# Designing a minibinder for a DUF3293 protein

The target is a bacterial protein containing a DUF3293 domain. Its binding site brings together parts of two helices, neighbouring strands and the loops around them.

Target sequence: MSHPHRHPPAPTPALIAAYRRARYRVAAPAGDVLLRIDAADPGVAALLARAQSPWAVFVTACQPFSHPISAEENAARQTELLAWAIARGLSWLEGEGGPPDADADADTTWPPEPSLLLFIDDPAIADTLMLNFEQNAVVMCDAHGFCTLRWHPYLPF

The starting binder has 72 residues and meets the site with two helices: MRMSEEFAEDFIREAKKSLRRLLRFARASGDEEEARKQLERYIEKMARAFEKLGGNSDEFREAFRRFLEEEE

All structures and outcomes here are inferred from computed models, not measured. Each round is compared with the current lead, the best design up to that point.

## The first helix and its neighbours

Would F11V + F25A be expected to raise or lower binding relative to the starting design? Lower it sharply, most likely. Binder F11 rests on target A83 and I86, while F25 sits among target P29, L47, R50, A51, L93 and F119. The variant cannot be placed reliably. Shrinking both rings probably gives up hydrophobic burial, but their shares of the loss cannot be separated.

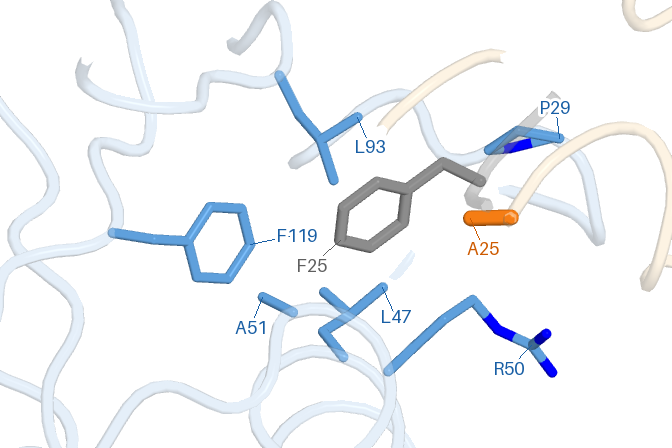
F25A near target P29, L47, L93 and F119, with the variant laid onto the earlier design's pose (old side chain gray, new orange, target residues blue). Each close-up shows one of several predicted models, with close polar atoms joined by dashes; the text follows the consensus of the predictions, so the two can differ.

Does F11L + K52Q leave predicted affinity intact? No, it drops steeply. Leucine keeps position 11 hydrophobic but lacks the flat ring, and glutamine removes the charge from K52, which lies against target T79 from the second helix. No dependable complex emerges, and either replacement could be responsible.

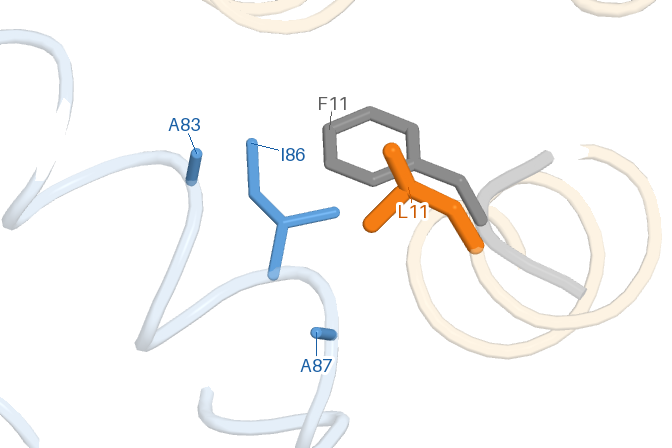
F11L beside target A83, I86 and A87.

Does L22Y lose or gain computed affinity? It is predicted to gain a great deal, and becomes the current lead. In the first helix, L22 leans on target W92; tyrosine reaches P29 and L93 instead. Binder Y42 also acquires hydrogen bonds to W92, including its backbone. The larger ring may fill the space better and help seat the second helix against the target strand.

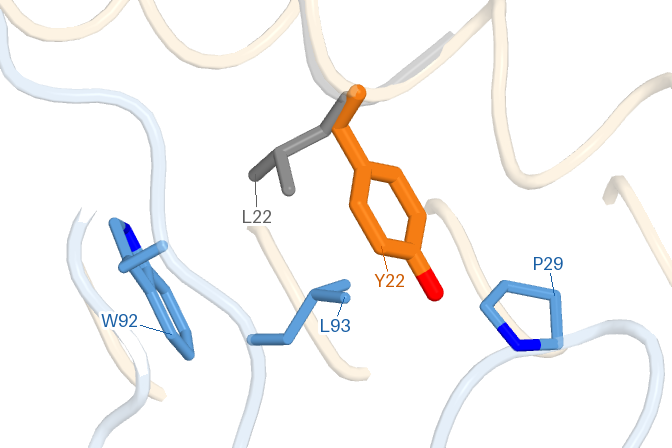
L22Y with target P29, W92 and L93.

Is S29Y expected to strengthen or weaken binding? Weaken it considerably, in the model. Binder S29, in the loop between the helices, only grazes target P29, whereas tyrosine settles against A30. Binder Q38 leaves P29, and Y42 trades its hydrogen bonds with W92 for one to the backbone of E94. In this setting, the new bulk seems to disturb contacts beyond the loop.

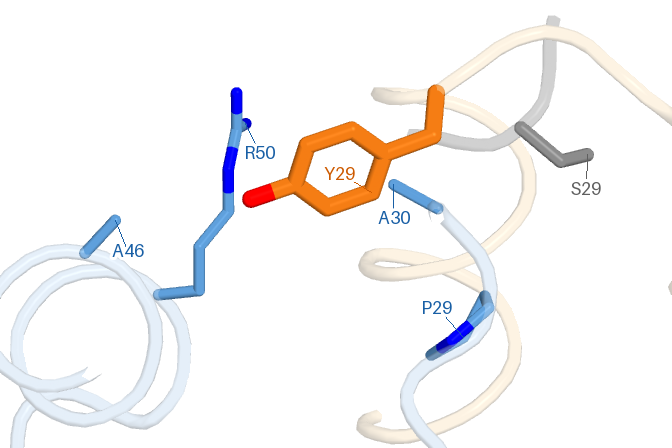
S29Y near target P29, A30, A46 and R50.

## Along the target's strand and adjoining helix

Does predicted affinity survive F25L + Y42F? No, it falls heavily. Leucine offers less surface to the hydrophobic patch around target L47, L93 and F119, and phenylalanine lacks the hydroxyl with which binder Y42 can bond to target W92. Both losses are plausible causes, but without a trustworthy pose neither can be singled out.

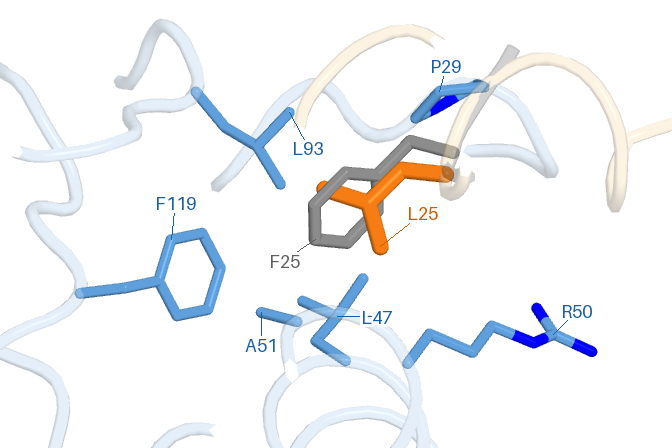
F25L among target P29, L47, R50, A51, L93 and F119.

Is Y22S a loss or a gain? A predicted loss. Serine gives up the ring's contacts with target P29 and L93 and only brushes S91 and W92. Binder Y42 loses its bond to the W92 backbone, and M46 comes away from W92. Taken with the leucine result, this suggests that a large side chain here supports the surrounding interface.

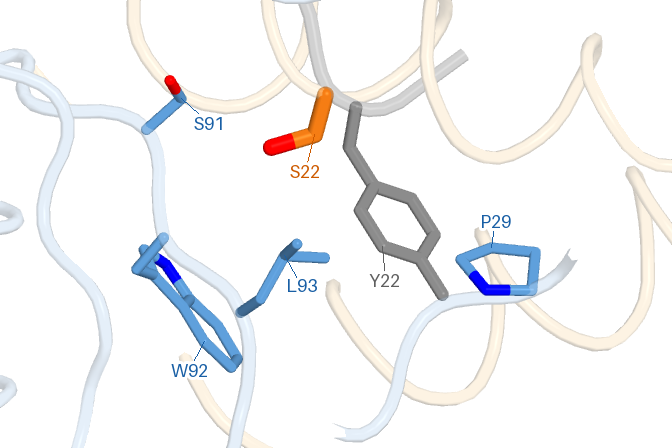
Y22S with target P29, S91, W92 and L93.

Would F11A + M46I be predicted to raise or lower binding? Lower it greatly, the model suggests. In the current lead, F11 covers target A83, I86 and A87, while M46, on the second helix, touches I86 and W92. Both partners of I86 change at once, one shrinking and the other branching, and the variant finds no convincing placement.

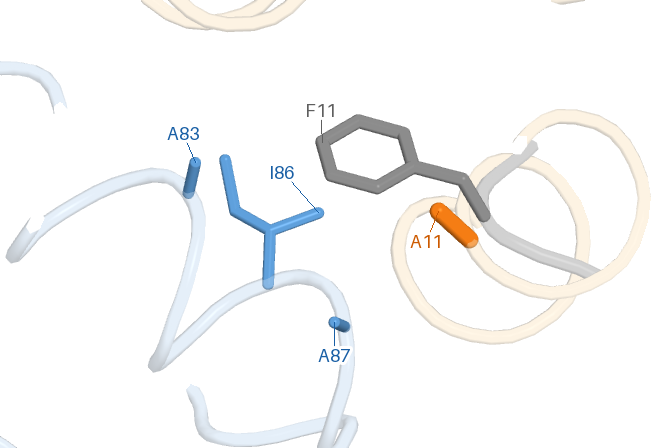
F11A beside target A83, I86 and A87.

Is modelled affinity preserved with S18L + R24E? No, a large drop is predicted, and the binding geometry becomes uncertain. Binder S18 hydrogen-bonds to the backbone of target L90, which a leucine side chain cannot do. R24 lies along target R50 and bonds to Q52 and the A51 backbone; glutamate is shorter and reverses the charge. Either replacement could undo this polar network.

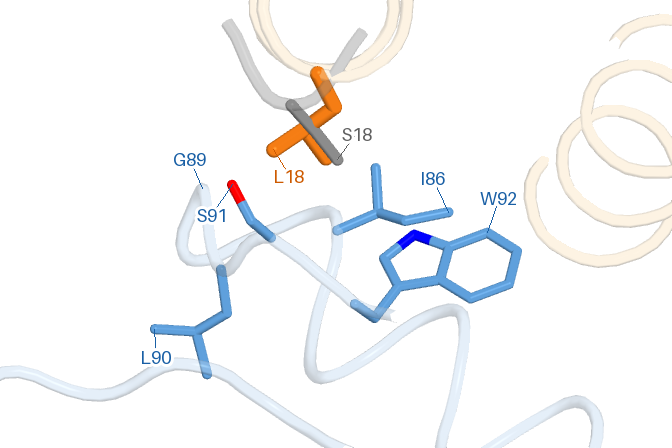
S18L near target I86, G89, L90, S91 and W92.

Is Y42N + M46I predicted to gain or lose affinity? It loses much of its computed affinity. Asparagine still touches target W92 but makes none of tyrosine's hydrogen bonds, while isoleucine keeps contact with I86 and W92. Binder Q38, K45 and A49 lose contacts with target P29, W92 and L82, respectively, suggesting a poorer fit along the second helix.

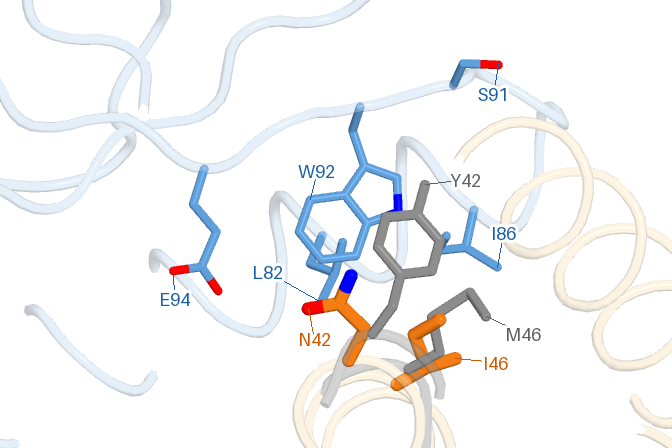
Y42N + M46I with target L82, I86, S91, W92 and E94.

Would M46I alone be expected to raise or lower binding? Lower it substantially, most likely, so this replacement could account for the losses in both pairs that include it. Isoleucine retains target I86 but not W92. Since the previous variant keeps both and also fares poorly, contacts alone do not explain the result. A side chain branched next to the backbone may fit less well than flexible methionine.

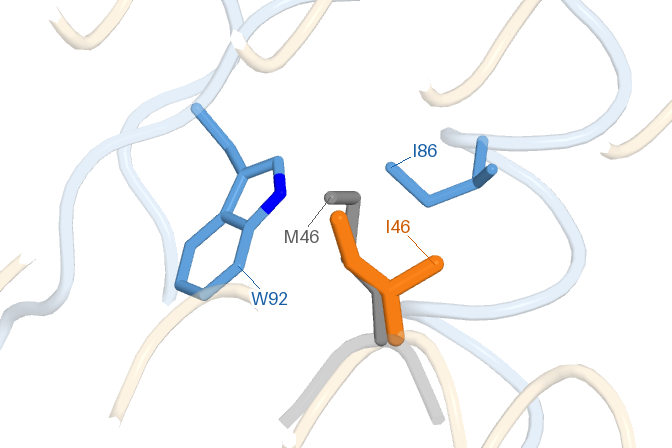
M46I beside target I86 and W92.

## Around the target's loops

Does R21K + S29Y leave computed affinity unchanged? No, predicted affinity increases, and this variant becomes the current lead, retaining Y22. Binder R21 hydrogen-bonds to target S91; lysine stays against S91 but bonds to the backbone of G89, which binder S18 now touches too. Y29 rests on target P29, as does A28, while Y22 and Q38 release it. Because S29Y alone fares poorly, lysine evidently matters in this pairing, perhaps by allowing a fit that accommodates the loop tyrosine. R21K is never tried alone.

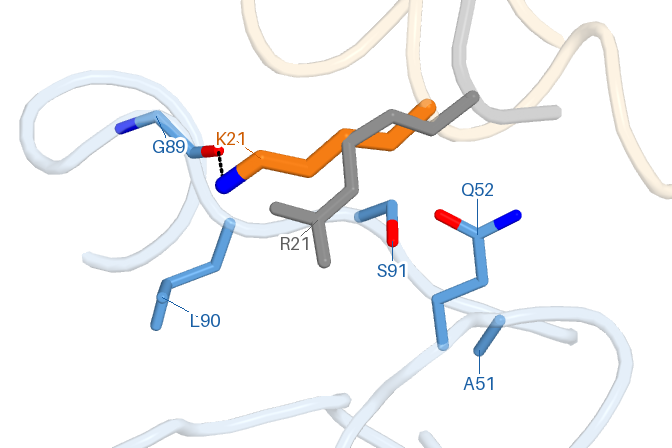
R21K near target A51, Q52, G89, L90 and S91.

Does A28S lose or gain predicted affinity? Neither, as modelled, so the current lead stays. At the end of the first helix, A28 touches target P29 and R50. Serine leaves P29 and hydrogen-bonds to R50, but binder R24 loses its hold on R50 and the A51 backbone. The gains and losses appear to cancel.

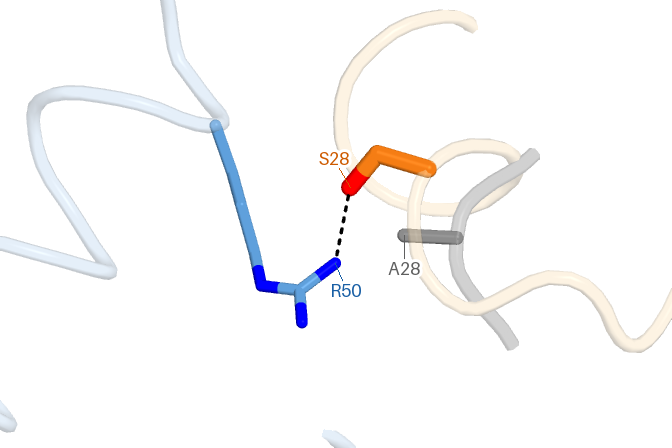
A28S beside target R50, with the old binder laid onto the new pose.

Would E14P be expected to raise or lower binding? Lower it drastically, by prediction. Binder E14 lies against target A87 and R88 and hydrogen-bonds to the G89 backbone. The variant has no reliable pose, probably because proline both removes that side chain and interrupts the first helix's backbone hydrogen bonding.

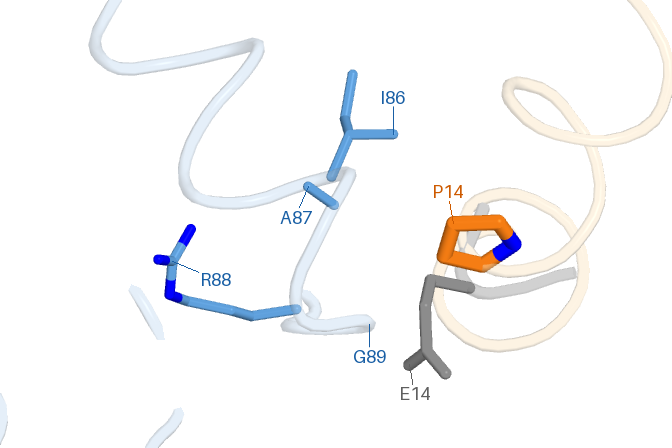
E14P near target I86, A87, R88 and G89.

Does A26Y leave predicted affinity intact? Yes, it is about the same, and the replacement is not kept. Although position 26 adjoins F25 in the first helix, neither alanine nor tyrosine makes lasting contact with the target. Binder R41 gains packing against target E94, to no evident benefit.

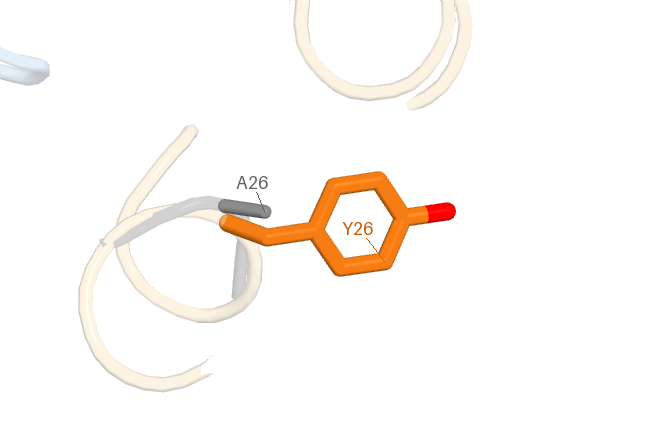
A26Y, with no target residue close enough to be drawn.

Is A28S + Y42K a gain or a loss? Neither, by prediction, and the current lead stands. S28 again takes over target R50 from binder R24. Lysine at 42 loses one of tyrosine's hydrogen bonds, but still lies against target W92 and bonds to its backbone. Since A28S alone is neutral, a long hydrogen-bond donor seems able to stand in for the ring here.

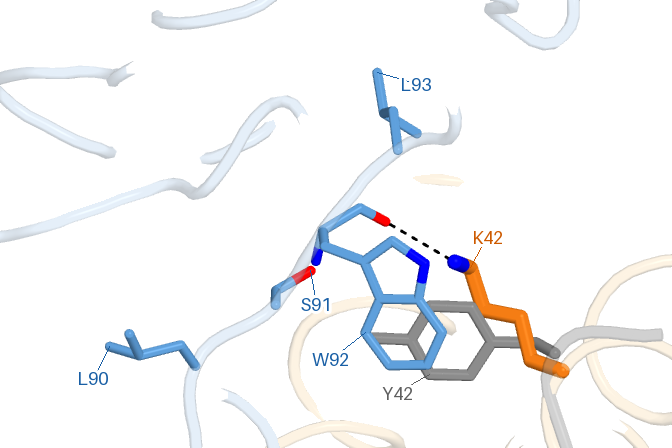
Y42K with target L90, S91, W92 and L93.

Would E14G be predicted to raise or lower binding? Lower it, most likely. Glycine makes only glancing contact with target I86, A87 and G89. Binder F11 also loses A87, and the backbone of R24 no longer bonds to target R50. Like proline, glycine both forfeits glutamate's contacts and suits a helix poorly, so either effect may contribute.

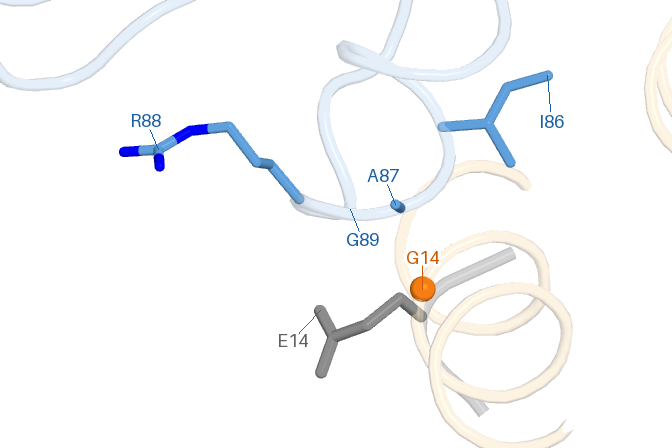
E14G near target I86, A87, R88 and G89.

## What the target wants

The best design carries R21K + L22Y + S29Y and is predicted to bind far better than the start, in a confidently modelled complex: MRMSEEFAEDFIREAKKSLRKYLRFARAYGDEEEARKQLERYIEKMARAFEKLGGNSDEFREAFRRFLEEEE

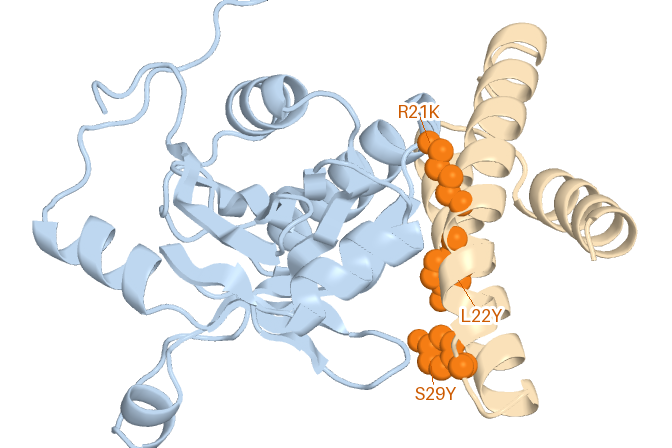
The final complex, with the target pale blue, the binder pale orange and side chains that differ from the start as orange spheres.

The predictions favor a hydrophobic centre, with tyrosine at binder position 22 against target L93 and methionine at 46 against I86. They also favor keeping F11 over the target helix and F25 on the L47, L93 and F119 patch, though both are changed only in pairs.

Around that centre, they favor hydrogen bonds to the target backbone: E14 and K21 to G89, S18 to L90, and tyrosine or lysine at 42 to W92. Binder R24 engages target R50 to Q52, though its own contribution is not isolated. The loop tyrosine at 29 is favored only alongside K21.

The replacements to avoid, by these predictions, are proline or glycine at 14, serine at 22 and isoleucine at 46. Tyrosine at 26 and serine at 28 are tolerated but bring no expected gain.